The target is small nuclear ribonucleoprotein Sm D2 from Oxymonadida.

Target sequence: MQASGVSEEKVENKDDFTTGPLAVLYHSVKEHSQIFVHLRNNRKLLGRVKAFDRHMNLVMENVKEYWTEYPRKGKGLKRGKPVNKDRYHAKLFLRGDSVVVIVRNPHA

Starting minibinder sequence: EYADLSEEELEELVEEFLEEVRDTDDEEEINDAFNRFLRRLGLSGFAVLVNPEFISRGPERYRDALFDVFNELIEEAEEEEEEEEEEQ

Predicted complex (target, then binder):
């Protein structure tokens, strides 16, 4: 019935992503749905997560990266009109320490 | 309803969230708090995962990123409201 409970329980949590905050990623991968990722460098990613781990390292595909650039300051222009840019990545590996927030829109 | 949030009100919201989570490093607690703030704003249709490592180690350093996230979600909600709104 019950063995040494401590050593047997430490392995089974790998399948419980469905019950914690990482469920956002688990369902995203399972459903092939897009997610929005906000990064520390003000870059934003919209794409599909192919794989992830508990440290939020992500393998993403079909990713659109968004960011805003401010015009060359022109020696002190502080209200330069921002320019929105984007870039496509067919496949992208993302280190978890770059991630601030991940958003999944359930309507997608 | 969320379209009327001023920049100052959004900054206060971010500070309130950061104050609520500043004494915890528990991923579930931080994410539960963030989702409670989303519900207060009517944004519970979004499923969100907040990286607790950045929040718990220096919440002031992430104020701008959190401000941007809330603002982006509010803007998306505004777009949905405008689509439902009838033009006069």
């Amino acid at each position: 019935m019950q063995a040494s409970g401590v050593s047997e329980e430490k392995v089974e949590n790998k399948d419980d992503f469905t019950t914690g905050p990482l469920a956002v990623l688990y369902h995203s991968v399972k459903e092939h749905s897009q997610i929005f990722v906000h990064l520390r460098n003000n870059r934003k990613l919209l794409g599909r997560v192919k794989a992830f781990d508990r440290h939020m390292n992500l393998v993403m595909e079909n990713v659109k990266e968004y960011w805003t650039e401010y015009p060359r300051k022109g020696k002190g222009l502080k209200r330069g009109k921002p320019v929105n840019k984007d870039r496509y990545h067919a496949k992208l590996f993302l280190r978890g320490d770059s991630v601030v927030v991940i958003v999944r829109n359930p309507h997608a | 309803e969320y379209a009327d949030l001023s920049e100052e009100e959004l900054e206060e919201l971010v500070e309130e969230f950061l104050e609520e989570v500043r004494d915890t490093d528990d991923e579930e607690e931080i994410n539960d708090a963030f989702n409670r703030f989303l519900r207060r704003l009517g944004l519970s249709g979004f499923a969100v995962l907040v990286n607790p490592e950045f929040i718990s180690r220096g919440p002031e350093r992430y104020r701008d990123a959190l401000f941007d996230v809330f603002n982006e979600l509010i803007e998306e909600a505004e777009e949905e409201e405008e689509e439902e709104e009838e033009e006069q």

All structures here are predictions, and every outcome is computed from the modelled interface rather than measured.

## Trial 1

Q: What happens when the starting binder takes Phe46 to Ile and Glu72 to Pro?

A: Predicted affinity falls, and the binder cannot be placed reliably. Phe46, in a loop, originally rests against target Val103 and Asn105, while Glu72 forms a salt bridge with target Lys44. Proline removes that charge and may distort helix 4, though either mutation could be responsible.

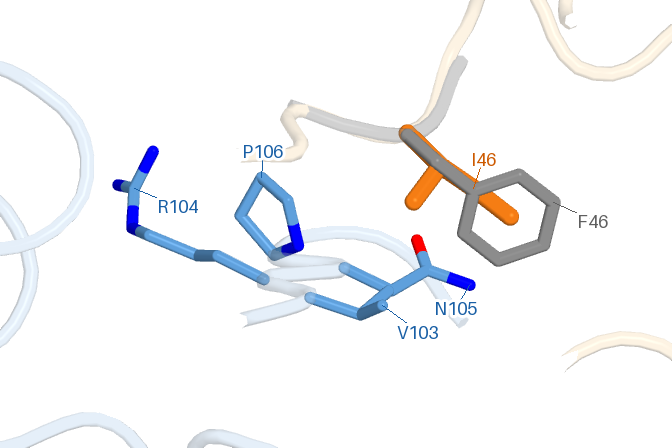
Phe46 to Ile near target Val103 and Asn105, with the old side chain gray, the new one orange and target residues blue. Each close-up shows one of several predicted models, with close polar atoms joined by dashes; the text follows the consensus of the predictions, so the two can differ.

## Trial 2

Q: How does the binder fare with Glu27 to Lys, Ala65 to Arg, Leu66 to Glu and Asp68 to Gln?

A: It ranks lower, with no dependable binding geometry. Beforehand, Glu27 touches target Pro21, and the other three, on helix 4, only graze the target. Arg65 might repel target Arg40, and Glu66 might destabilize the binder's fold.

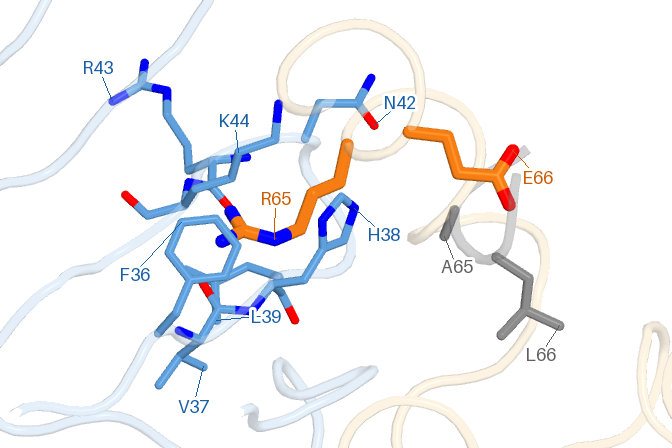
Ala65 to Arg and Leu66 to Glu, overlaid on the earlier pose near target His38 and Asn42.

## Trial 3

Q: What follows from Asn31 to Met in helix 2 and Phe54 to Tyr in helix 3?

A: Computed binding goes down. In the running best, Asn31 meets target Pro21, and Phe54 lies against target Arg40 and Asp97 through Val99. The longer side chains may fit poorly, but the new complex is too uncertain to tell.

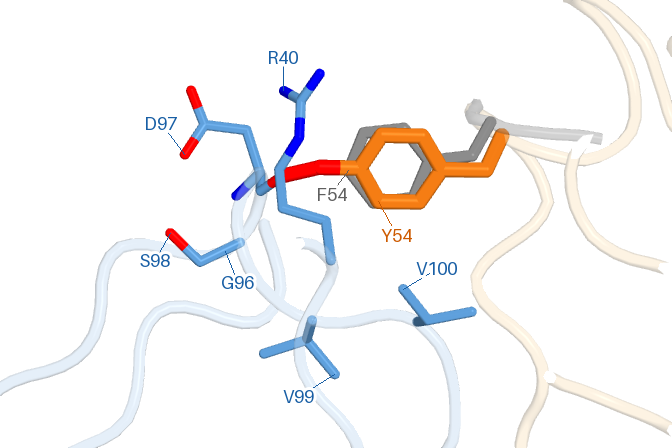
Phe54 to Tyr beside target Arg40, Asp97 and Val99.

## Trial 4

Q: What is the effect of Glu27 to Leu, Phe46 to Ile, Leu49 to Arg and Tyr62 to Glu?

A: Predicted affinity decreases, and no clear pose emerges. Leu49, on the binder's strand, occupies a nonpolar patch of target Pro21, Leu22, Val24, Leu25, Met56 and Ile102. A long, positive arginine probably suits it badly, although the other mutations may contribute.

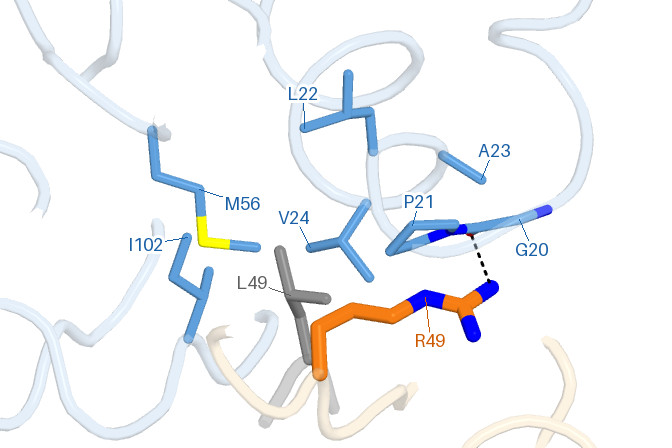
Leu49 to Arg near target Pro21, Val24 and Ile102.

## Trial 5

Q: How do Val48 to Ile, Phe54 to Trp, Ala65 to Glu and Asp68 to Val affect the binder?

A: It is predicted to bind more weakly, and its placement is doubtful. Extra bulk could cause crowding where Val48 meets target Val103, or where Phe54 meets target Arg40 and Ser98.

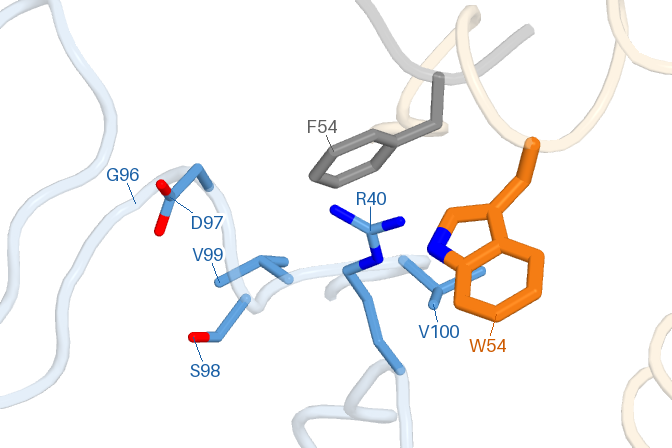
Phe54 to Trp beside target Arg40 and Ser98.

## Trial 6

Q: What comes of Phe46 to His with Leu49 to Pro?

A: The variant ranks lower and lacks a trustworthy pose. Leu49 makes a backbone hydrogen bond with target Ile102, and proline, having no amide hydrogen, plausibly disrupts this strand pairing. Histidine may also cover target Val103 less well than phenylalanine.

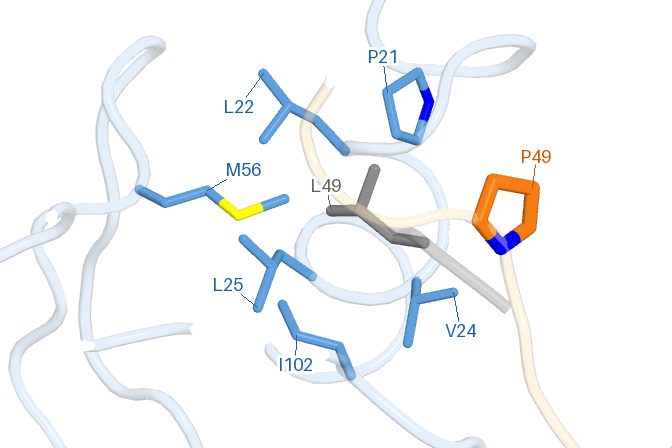
Leu49 to Pro near target Met56 and Ile102.

## Trial 7

Q: What does Arg61 to Glu do in helix 4?

A: Predicted affinity stays about level. Arg61 has no persistent target partner, whereas Glu61 forms a salt bridge with target Arg40, and binder Tyr62 now touches target Val100. The charge pair may only repay the cost of shedding water.

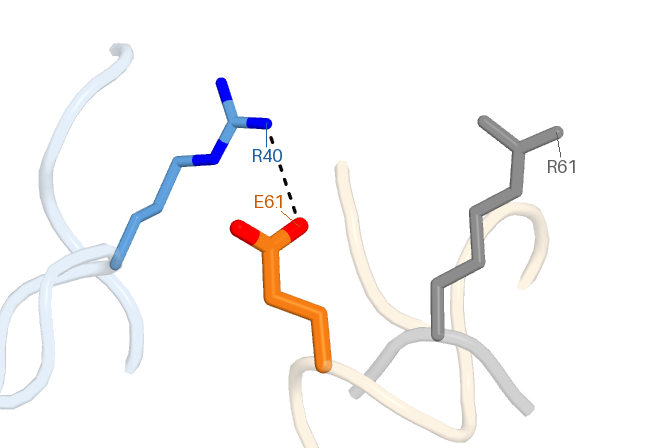
Arg61 to Glu with target Arg40.

## Trial 8

Q: How does the design respond to Ala47 to Leu and Ala65 to Gln?

A: Computed binding is essentially unchanged. Leu47 keeps the loop's backbone hydrogen bond to target Arg104 and reaches target Val24. Where Ala65 only brushes the surface, Gln65 meets target Arg40 and bonds to the backbone of target Leu39. Added contacts need not improve a design.

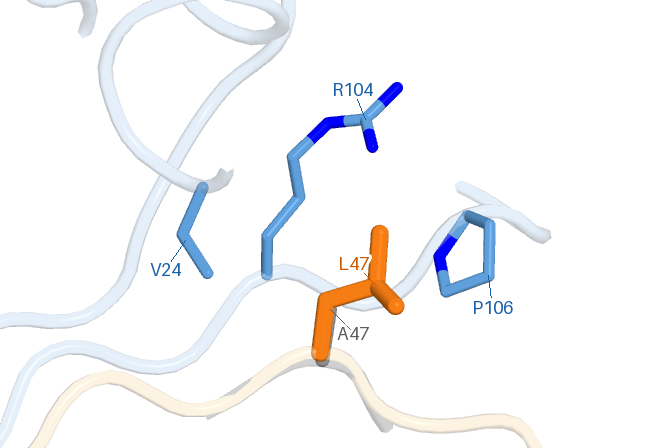
Ala47 to Leu near target Val24 and Arg104.

## Trial 9

Q: What about Ala65 to Asp alone?

A: It ranks about the same, so the starting design remains the running best. Asp65 gains a salt bridge with target Arg40 and contact with Val100, but binder Phe54 loses its packing against target Arg40, Asp97 and Val99. These changes may cancel.

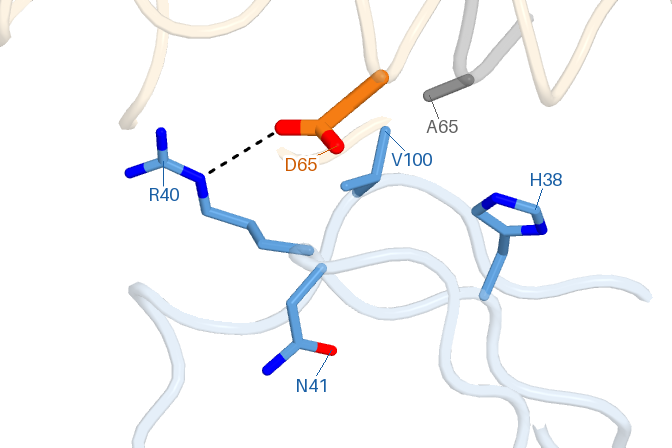
Ala65 to Asp near target Arg40 and Val100.

## Trial 10

Q: What follows from Leu49 to Asp and Asp68 to Phe?

A: Predicted affinity rises, making this the running best. Asp49 gives up leucine's packing against target Met56 and Ile102, keeps the strand pairing, and hydrogen-bonds to the backbone of target Ala23, Val24 and Leu25. A target helix begins there, so the carboxylate probably caps its exposed amides, which arginine and proline cannot do. Phe68 settles against target Asn42, which Asp68 only skims. Neither mutation can take sole credit.

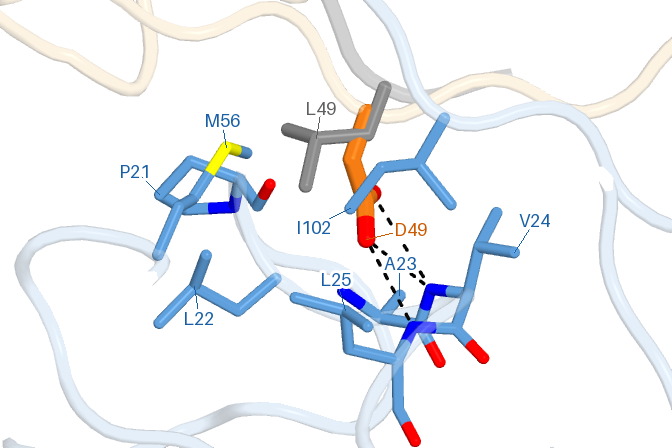
Leu49 to Asp beside target Ala23, Val24 and Leu25.

## Trial 11

Q: What does Ala65 to Asp do with Asp49 and Phe68 in place?

A: Computed binding goes up, and Asp65 is kept. In place of alanine's glancing contacts, it pairs with target Arg40 and touches Val100, now also bonding to the backbone of target Asn41. Binder Phe54 has already lost contact with target Asp97 and Val99 in trial 10, so the same mutation may cost less in this setting.

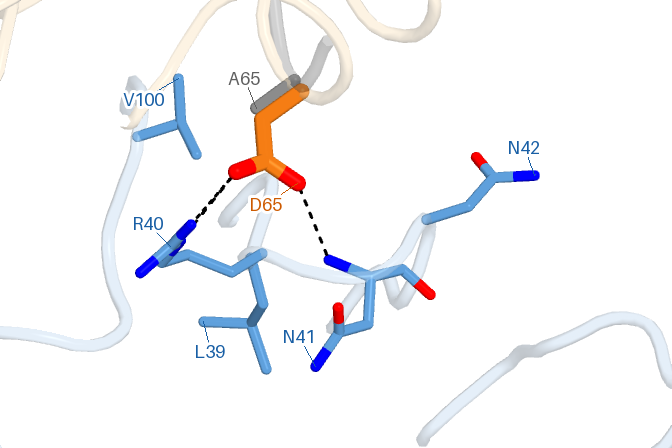
Ala65 to Asp with target Arg40, Asn41 and Val100.

## Trial 12

Q: What is the effect of Phe17 to Tyr in helix 1 and Asp64 to Arg in helix 4?

A: Predicted affinity hardly moves, and neither mutation is kept. This is consistent with both positions lacking lasting target contact before and after.

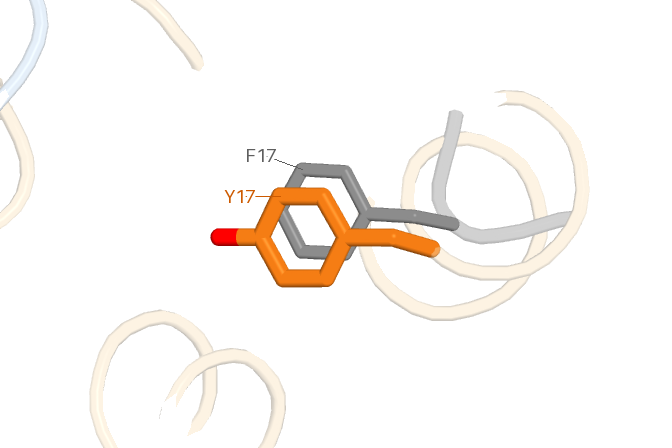
Phe17 to Tyr, with no target residue close enough to draw.

## Trial 13

Q: What comes of Glu1 to Asn at the amino terminus and Asn35 to Arg in helix 2?

A: The design ranks higher, and both mutations carry forward. Neither the old nor the new residues steadily touch the target, so the contacts do not explain the gain.

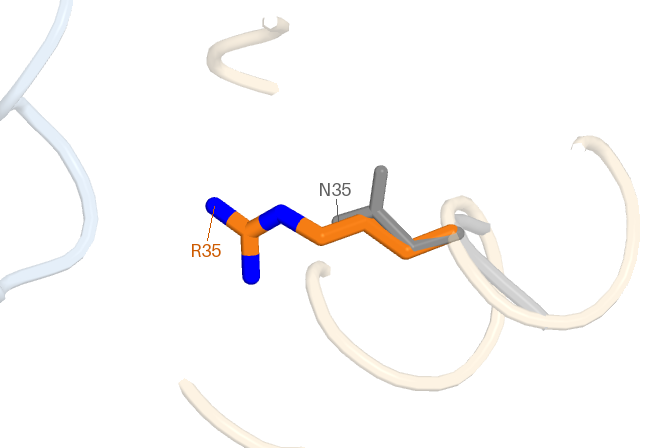
Asn35 to Arg, with no target residue near enough to show.

## Trial 14

Q: How does the binder fare with Leu13 to Tyr, Glu28 to Val, Val48 to Ala and Glu72 to Asp?

A: It is predicted to bind more tightly, and all four join the running best. Asp72 retains the salt bridge to target Lys44 and adds contact with His38. Ala48 still meets target Val103 but no longer Val101, Val28 only grazes the target loop around Pro21, and Tyr13 stays off the interface. Binder Pro52 gains target Pro21, while Asp49 loses target Leu22 and Leu25. Shorter side chains may let the binder reseat, but no single cause is isolated.

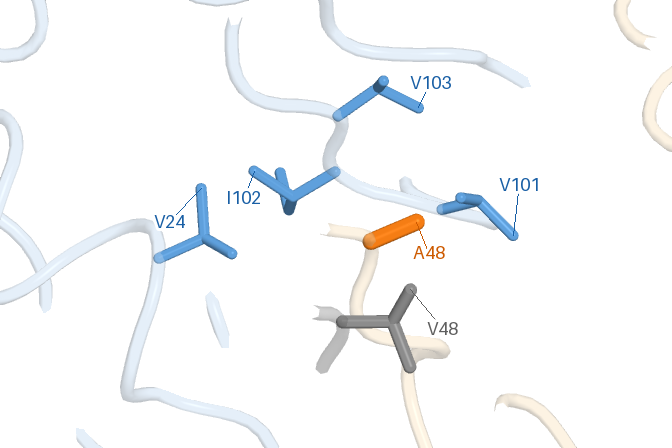
Val48 to Ala near target Val101 and Val103.

## Trial 15

Q: What happens with Pro52 to Glu, Leu66 to Trp, Val69 to Leu and Leu73 to His?

A: Predicted affinity falls sharply, and the mutations are dropped. In the running best, Pro52 touches target Pro21, Val69 fits against target His38 and Val101, and both leucines make only marginal contact. Larger residues on helix 4 may spoil this fit, but the variant's pose is too uncertain to confirm it.

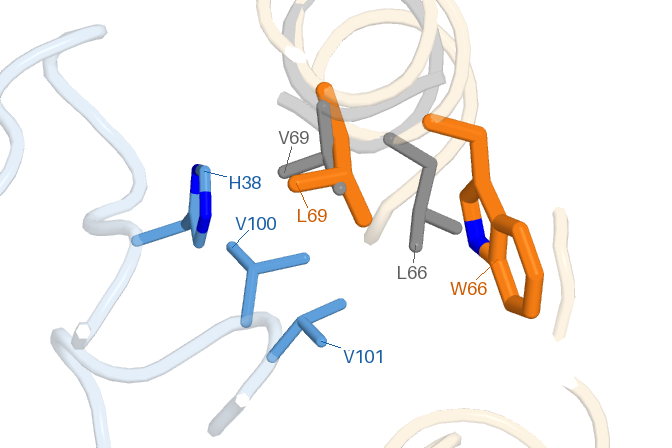
Val69 to Leu and Leu66 to Trp near target His38, Val100 and Val101.

## Trial 16

Q: What do Ala47 to Asp and Asn51 to Leu, flanking the binder's strand, do together?

A: Computed binding goes down steeply, so the running best stands. Asp47 retains contact with target Arg104. Leu51 adds nonpolar contacts but cannot reproduce asparagine's side-chain hydrogen bonds to the backbone of target Gly96 and Val99. The binder shifts, and its Asp49 loses the bonds to target Ala23 and Val24. Loss of these polar anchors is a likely cause, though Asp47 may contribute.

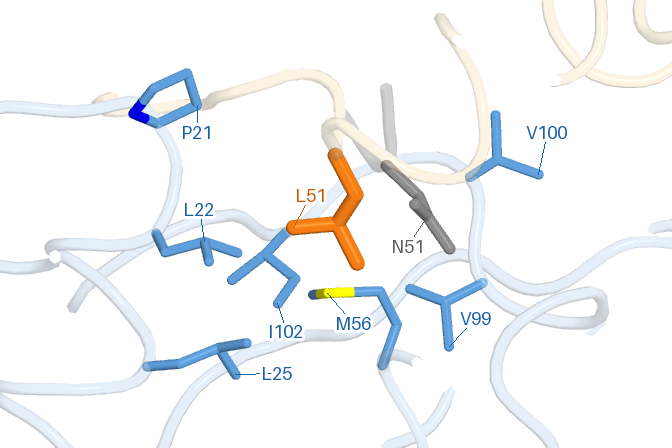
Asn51 to Leu near target Met56, Val99 and Ile102.

## What the predictions favor

The overall best design comes from trial 14 and ranks far higher than the start. Its mutations leave it with Asn1, Tyr13, Val28, Arg35, Ala48, Asp49, Asp65, Phe68 and Asp72.

Final sequence: NYADLSEEELEEYVEEFLEEVRDTDDEVEINDAFRRFLRRLGLSGFAADVNPEFISRGPERYRDDLFFVFNDLIEEAEEEEEEEEEEQ

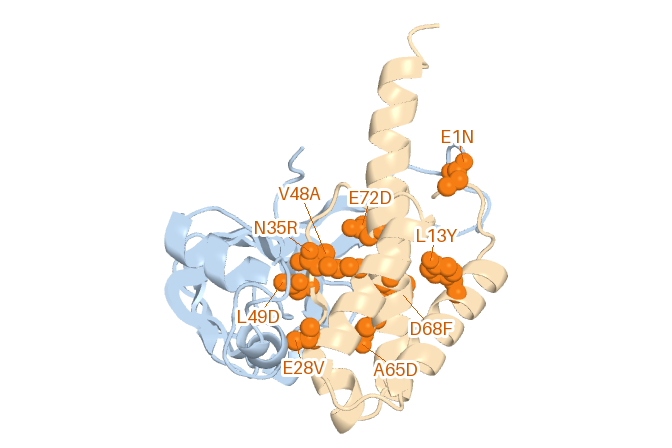
The final complex, with the target pale blue, the binder pale orange and side chains that differ from the start as orange spheres.

The predictions favor a binder whose residues 47, 49 and 51 pair backbone to backbone with target Arg104, Ile102 and Val100. Short polar side chains appear to secure this segment: Asp49 at the start of the target helix, and Asn51 against the backbone of target Gly96 and Val99. Alanine suffices at binder position 48, beside Phe46 on target Val103.

Along helix 4, they favor aspartate at 65 facing target Arg40, the only gain traced to a single mutation, and seen only once Asp49 and Phe68 are present. The best design also sets Phe68 against target Asn42, a compact Val69 against target His38 and Val101, and an acidic residue at 72 opposite target Lys44.

The binder changes to avoid, all tested only in combinations, include proline at 49 or 72, arginine at 49 or 65, leucine at 51, replacement of Phe46, and extra bulk at 54, 66 or 69.